Mutational analysis of an antibody Fv designed against ribosomal protein uL29

The target was the bacterial large ribosomal subunit protein uL29: MKAEDIKGKTADELKKMLVDLKQQQMTLRFQKAGGQLSNTAQIRGLRRDIARIQTVLEQQKGGPTAAKAKSPKSAKKTKAA

The starting binder was an antibody Fv: VH: QVQLQQSGPELVRPGASVKMSCKASGYTFTTSAIHWVKQRPGQALEWIGMIRPQSGLITLNQKFRGKATLNVDKSSNTAYMQLSSLTSEDSAVYYCARLLIATSYWGQGTTLTVSS VL: DIQMTQSPASLSASVGETVTITCRASENIGKVLTWYQQKQGKSPQLLVYNADILDEGVPSRFSGSGSGTQFSLKINSLQPEDFGGYFCQHQYGATVTFGGGTKLEVK

The site lay mainly along a target helix from K16 to Q31, with Q36 in the following loop. Heavy CDR-H3 met D20 and its neighbours, heavy CDR-H2 covered L28, Q31 and Q36, and light CDR-L3 lay against M26, T27 and F30. All structures and outcomes came from a structure prediction model, and binding was never measured. Binder residues are marked heavy or light and numbered sequentially along each chain, without an antibody numbering scheme; unmarked residues belong to the target. Each round was built on, and compared with, the running best.

Round 1 introduced heavy T103Y + light A94K. The threonine had hydrogen-bonded to D20, and the alanine had grazed T27 and Q31. The pair was predicted to be damaging, and the model could not place the variant reliably. Losing a small polar partner for D20 may have contributed.

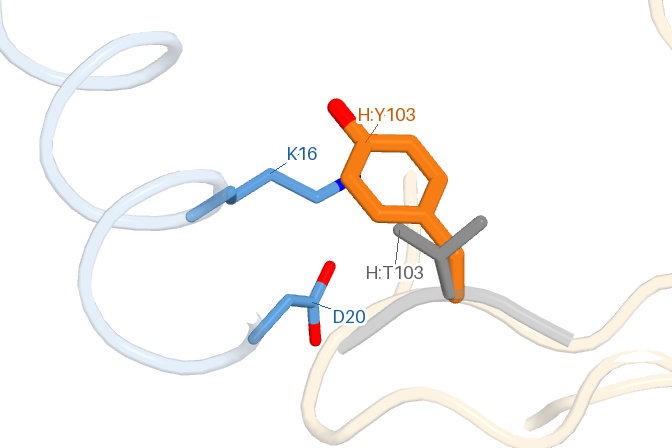
Heavy T103Y near K16 and D20, overlaid on the earlier pose, with the old side chain gray, the new one orange and target residues blue. The close-ups each come from a single predicted structure, whose polar contacts are dashed; some don't hold up in repeat predictions, and the text doesn't count them.

In round 2, heavy R52Y + light Y92I replaced an arginine resting on L28 and a tyrosine spanning M26 and F30. The mutations were predicted to be tolerated but were not kept. Heavy Y52 reached Q42 as well as L28, while light I92 retained only F30, so a gain may have offset a loss.

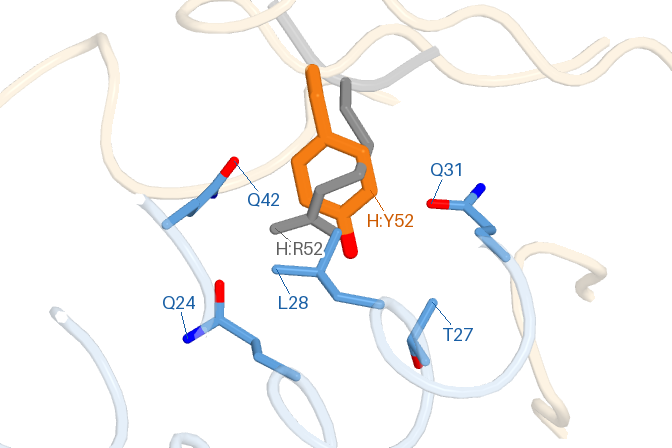
Heavy R52Y with target Q24, T27, L28, Q31 and Q42.

Heavy T103N + light A94V, in round 3, again altered the partner of D20 and the alanine near T27 and Q31. Predicted binding was essentially unchanged, and the starting design stood. Heavy N103 hydrogen-bonded to D20, and light V94 lay against F30 and Q31. Asparagine, being compact and polar, could apparently do the work of threonine.

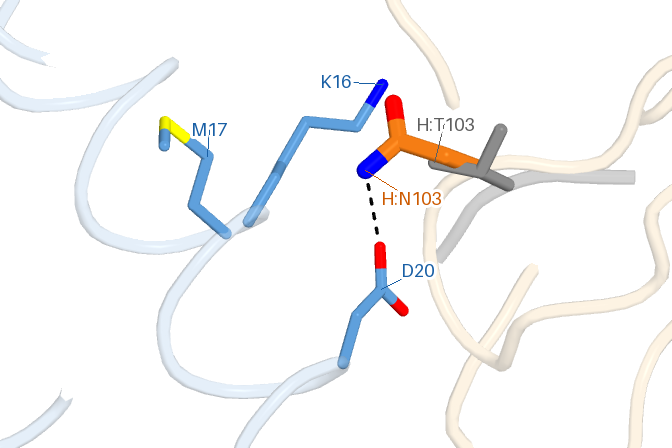
Heavy T103N with target K16, M17 and D20.

Round 4 made the single mutation heavy S32Y in CDR-H1, where serine had only brushed Q24. The variant was a better predicted binder and became the running best. The tyrosine packed against L21 and Q24, probably covering surface that serine was too short to reach. A backbone hydrogen bond formed between heavy T103 and D20, while one between light G93 and T27 was lost.

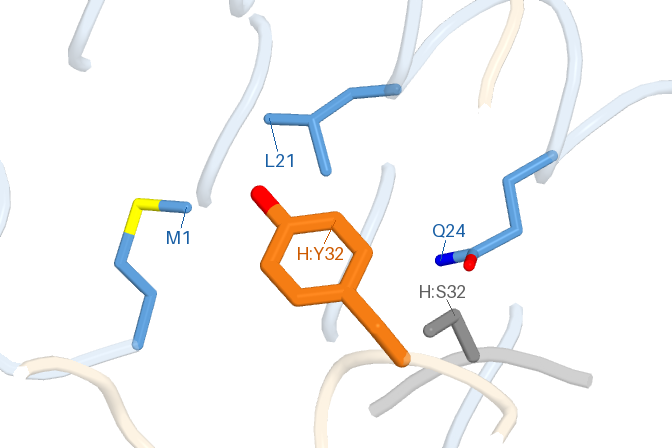
Heavy S32Y with target M1, L21 and Q24.

Round 5 tested heavy Q54H + heavy A102D. The glutamine had contacted Q42; the alanine had touched K16 and V19 and bonded to D20 through its backbone. By the model, this variant was much less likely to bind, and its position on the target was uncertain. Repulsion between the new aspartate and D20 is plausible, although the histidine may share the blame.

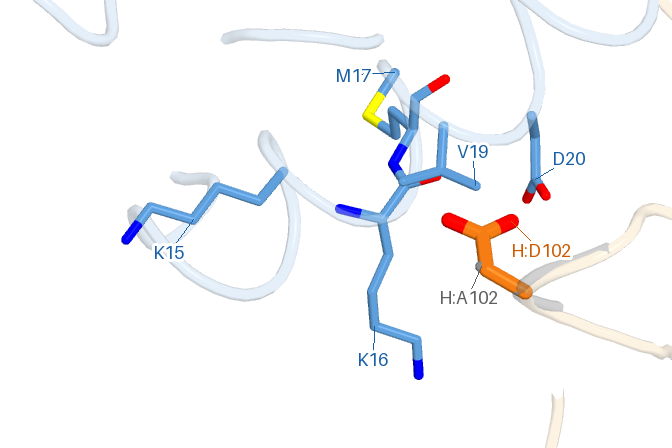
Heavy A102D overlaid on the earlier pose, near target K16, V19 and D20.

In round 6, heavy L100W + light Y49N changed a CDR-H3 leucine lying on D20 and a framework tyrosine lying on K16. The combination was predicted to impair binding severely. No dependable arrangement emerged, perhaps because tryptophan crowded the helix, because the contact with K16 needed a larger residue, or both.

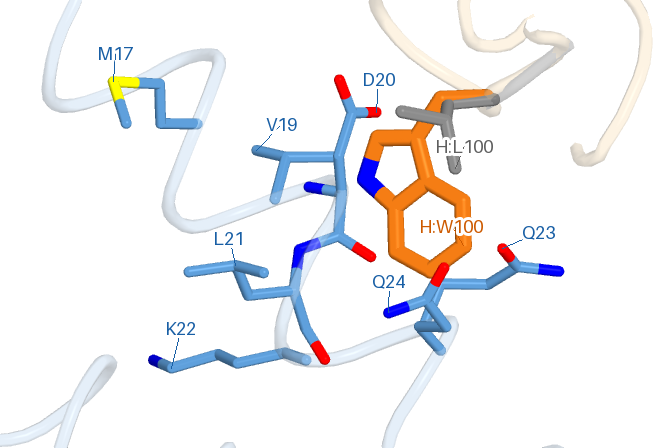
Heavy L100W overlaid on the earlier pose, near target D20, Q23 and Q24.

Round 7 combined heavy Y32S + light E56H, removing the ring from L21 and Q24 and replacing a CDR-L2 glutamate at the fringe of K16. The result was a poorer predicted binder. The restored serine scarcely reached Q24, the histidine found no stable partner, and heavy T103 lost its backbone bond to D20. This mirrored round 4, pointing to the missing tyrosine.

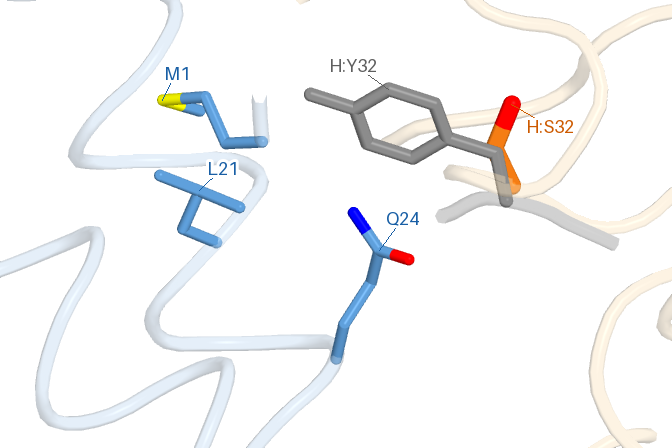
Heavy Y32S with target M1, L21 and Q24.

Heavy L100K alone made up round 8, replacing the leucine against D20. It was predicted to be damaging. The lysine touched D20 without forming a salt bridge, and the binder shifted, separating heavy Y32 from Q24 and heavy R52 from L28 and Q31. Accommodating a long, charged side chain seemed to cost contacts elsewhere, even beside an opposite charge.

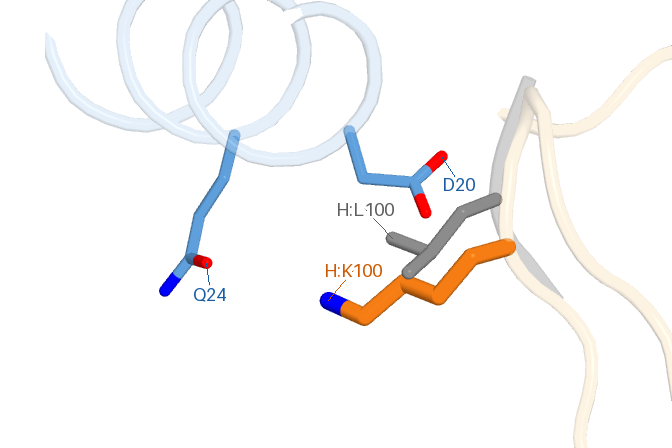
Heavy L100K with target D20 and Q24.

Round 9, heavy Y32R + light E56D, returned to the tyrosine on L21 and Q24 and the glutamate near K16. The model rated the variant less likely to bind and gave it no clear placement. Arginine may be a poor substitute for an aromatic ring beside the nonpolar L21, but there were no reliable contacts to confirm this.

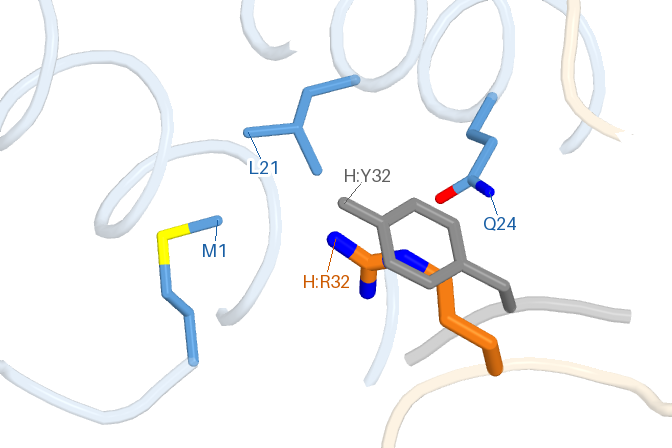
Heavy Y32R with target M1, L21 and Q24.

Round 10 introduced heavy R52W + light Q91N. The arginine had contacted L28 and hydrogen-bonded to Q31, while the CDR-L3 glutamine had hardly met Q23. The pair was predicted to be advantageous and was carried forward. Heavy W52 spread across Q24, T27 and L28 and still bonded to Q31, and light N91 settled against Q23 with a backbone hydrogen bond. Tryptophan offers both a broad face and a hydrogen-bond donor, which probably suited this partly polar surface, though either mutation could have supplied the gain.

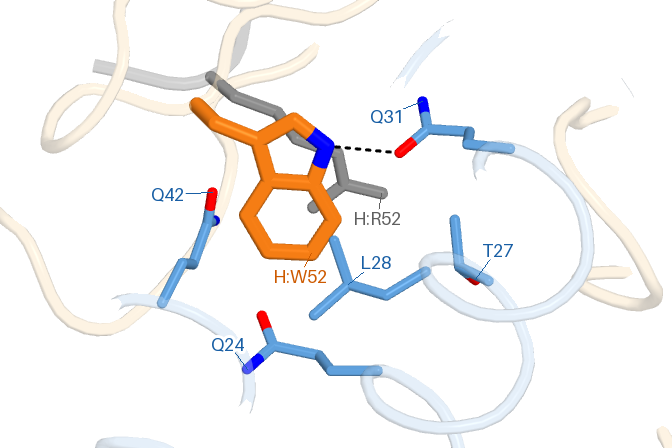
Heavy R52W with target Q24, T27, L28, Q31 and Q42.

In round 11, heavy L57Q + light V32Y replaced a leucine on Q36 and L37 and a CDR-L1 valine with no consistent contact. Together they were predicted to improve binding, and both entered the running best. Light Y32 reached M26, whereas heavy Q57 only skimmed Q31 and the loop from Q36 to N39. Heavy T30 and heavy W52 also engaged Q42. Aromatic packing on methionine may have helped, as may these adjustments elsewhere.

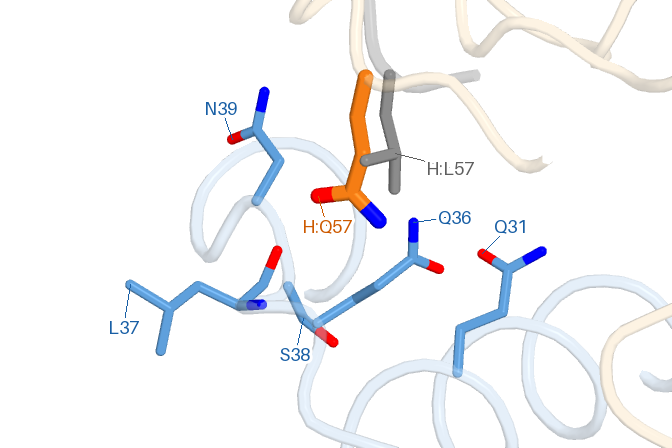
Heavy L57Q with target Q31 and the loop from Q36 to N39.

Round 12 applied heavy L100F + light Y92K to the leucine on D20 and Q24 and the tyrosine on M26 and F30. This gave a far poorer predicted binder. The phenylalanine kept the leucine's partners, but light K92 touched only M26, and light A94 also left F30. Uncovering that hydrophobic ring was a likely cost, possibly compounded by bulk at heavy position 100.

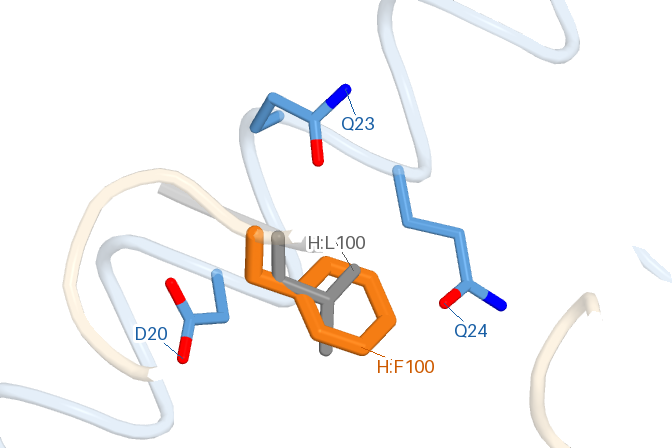
Heavy L100F with target D20, Q23 and Q24.

Heavy L99I + light Y92N followed in round 13, changing a CDR-H3 leucine marginally in touch with Q23 and the same tyrosine on M26 and F30. The predicted effect was strongly damaging. Heavy I99 made no lasting contact, light N92 barely reached either partner, and heavy-chain contacts with M1, Q24 and T27 disappeared. A short polar side chain presumably covered the hydrophobic patch poorly.

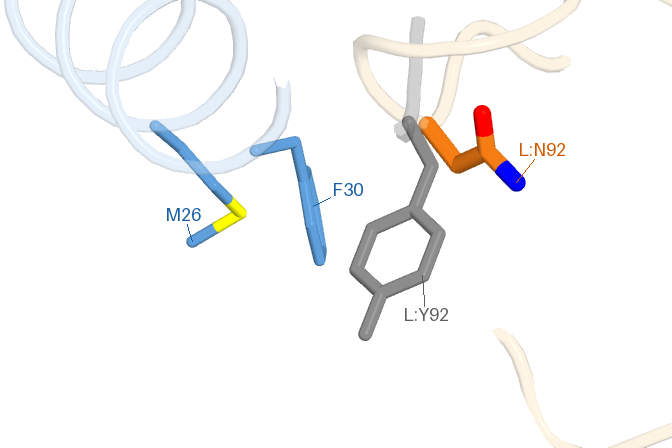
Light Y92N with target M26 and F30.

Round 14 examined heavy Q57R + light A94L. The glutamine had lain loosely along the target loop, while the alanine had contacted F30 and Q31, with a backbone bond to the latter. Binding became much less likely, by the model. Heavy R57 hydrogen-bonded to Q36, and light L94 kept the packing but lost the backbone bond. Heavy T28 parted from M1 and D5, and heavy T30 from Q42, suggesting that the larger side chains disturbed the fit at a distance.

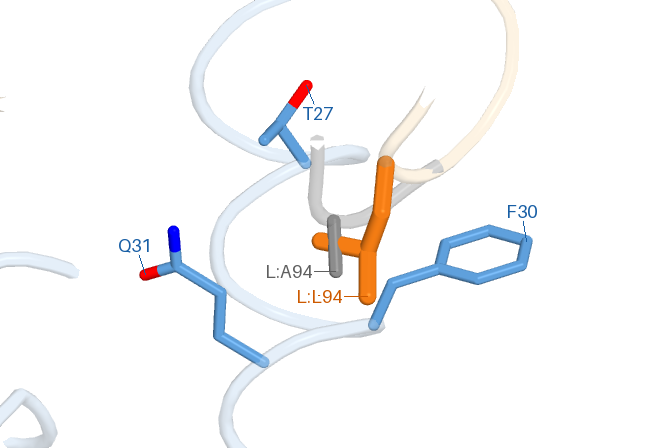
Light A94L with target T27, F30 and Q31.

In round 15, heavy T31R + heavy T59S replaced two threonines, the first bonded through its backbone to Q24 and the second hydrogen-bonded to Q31 and Q36. The mutations were predicted to impair binding. Heavy R31 gained a salt bridge with D5 and contacts with M1 and Q42, but the bonds of both threonines were lost and heavy Y32 left L21. The new ion pair apparently did not repay those losses.

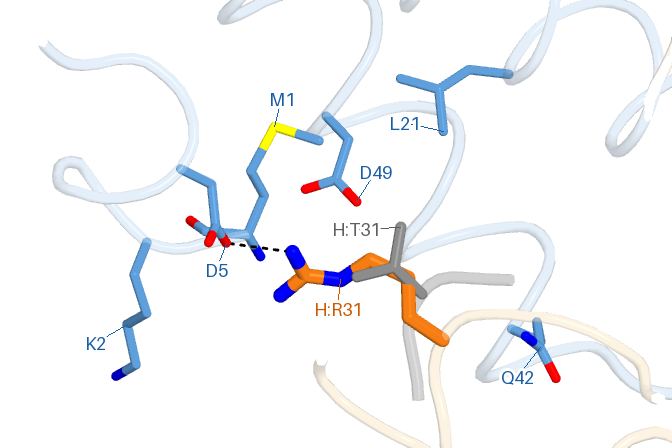
Heavy T31R with target residues including M1, D5, L21 and Q42.

Round 16 paired heavy S55T + heavy L100G, at a CDR-H2 serine touching N39 and the leucine on D20 and Q24. The variant was more likely to bind, by the model, and became the running best. Heavy T55 added a hydrogen bond to N39, heavy Q54 engaged Q42, and heavy Q57 met N39, while the glycine hardly contacted D20. Removing the leucine side chain may have let CDR-H2 settle closer, although its effect could not be separated from that of the threonine.

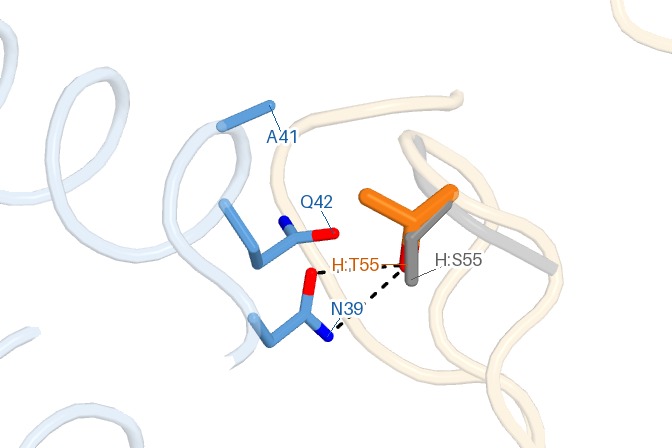
Heavy S55T near target N39, A41 and Q42, with the old binder overlaid on the new pose.

Round 17 tested heavy I58V + heavy I101H. The first isoleucine had made a backbone bond to Q36; the second had made one to D20 and rested on V19 and Q23. The pair was predicted to be tolerated and was not adopted. Heavy H101 preserved its predecessor's contacts, suggesting some freedom of side chain there. Heavy V58 lost Q36, while heavy Q57 shifted its hydrogen bonding to the backbone of S38 and N39, perhaps compensating.

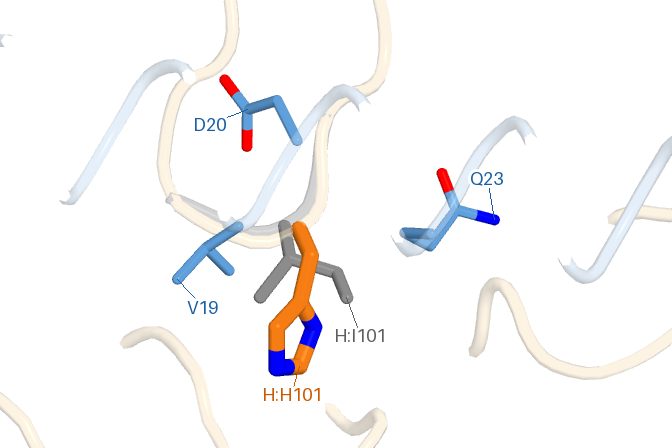
Heavy I101H with target V19, D20 and Q23.

In round 18, heavy P53H + heavy Q54S changed a proline just within reach of Q42 and a glutamine that contacted A41 and Q42, with a backbone bond to the latter. The variant was a much poorer predicted binder. The histidine had no steady partner, and the serine bonded to Q42 but lost the packing. Backbone bonds from heavy T30 to Q42 and heavy A33 to Q24 also vanished, possibly because the proline had held CDR-H2 in a shape that supported neighbouring CDR-H1.

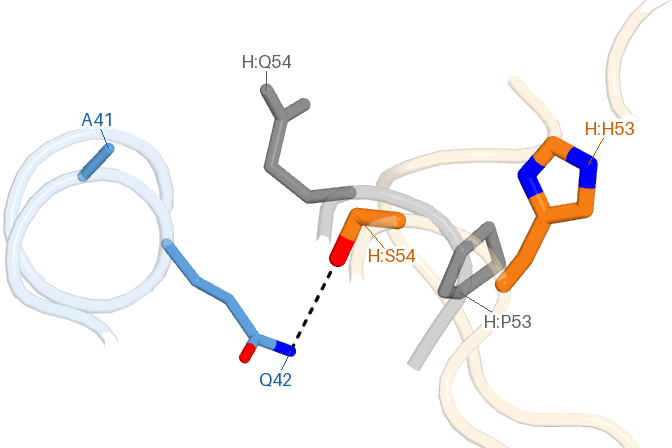
Heavy P53H + heavy Q54S with target A41 and Q42.

The best design overall came from round 16 and was a far better predicted binder than the start. It carried heavy S32Y + R52W + S55T + L57Q + L100G and light V32Y + Q91N.

Its sequence was: VH: QVQLQQSGPELVRPGASVKMSCKASGYTFTTYAIHWVKQRPGQALEWIGMIWPQTGQITLNQKFRGKATLNVDKSSNTAYMQLSSLTSEDSAVYYCARLGIATSYWGQGTTLTVSS VL: DIQMTQSPASLSASVGETVTITCRASENIGKYLTWYQQKQGKSPQLLVYNADILDEGVPSRFSGSGSGTQFSLKINSLQPEDFGGYFCQHNYGATVTFGGGTKLEVK

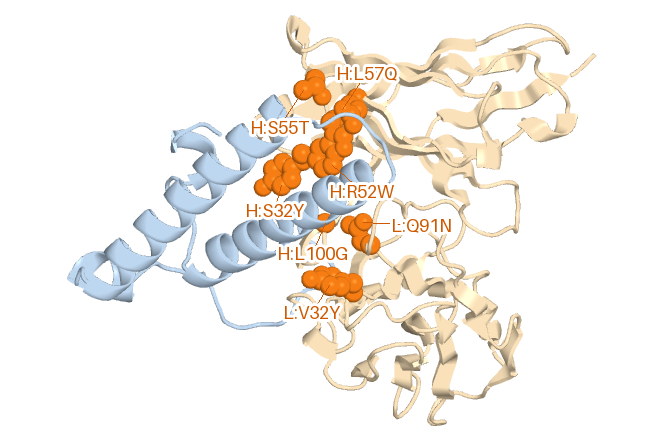
The final complex, with the target pale blue, the binder pale orange and side chains that differ from the start as orange spheres.

Taken together, the predictions favored aromatic side chains along the target helix: heavy Y32 on L21 and Q24, heavy W52 across Q24, T27 and L28, light Y32 on M26, and light Y92 on M26 and F30. Among the gains, only that of heavy Y32 was isolated by a single mutation. Around these rings, the model preferred neutral hydrogen-bonding residues, with heavy T103 and the CDR-H3 backbone at D20, light N91 at Q23, and heavy Q54, T55, Q57 and T59 along the stretch from Q31 to Q42. The best design also kept side chains minimal at heavy G100, heavy A102 and light A94.

The predictions disfavored lysine at heavy 100 and, on the evidence of paired mutations, large rings at that position, an acid beside D20, lysine or asparagine at light 92, and replacement of heavy P53 and Q54. Every variant that introduced a lysine or arginine was a poorer predicted binder, even when a salt bridge formed.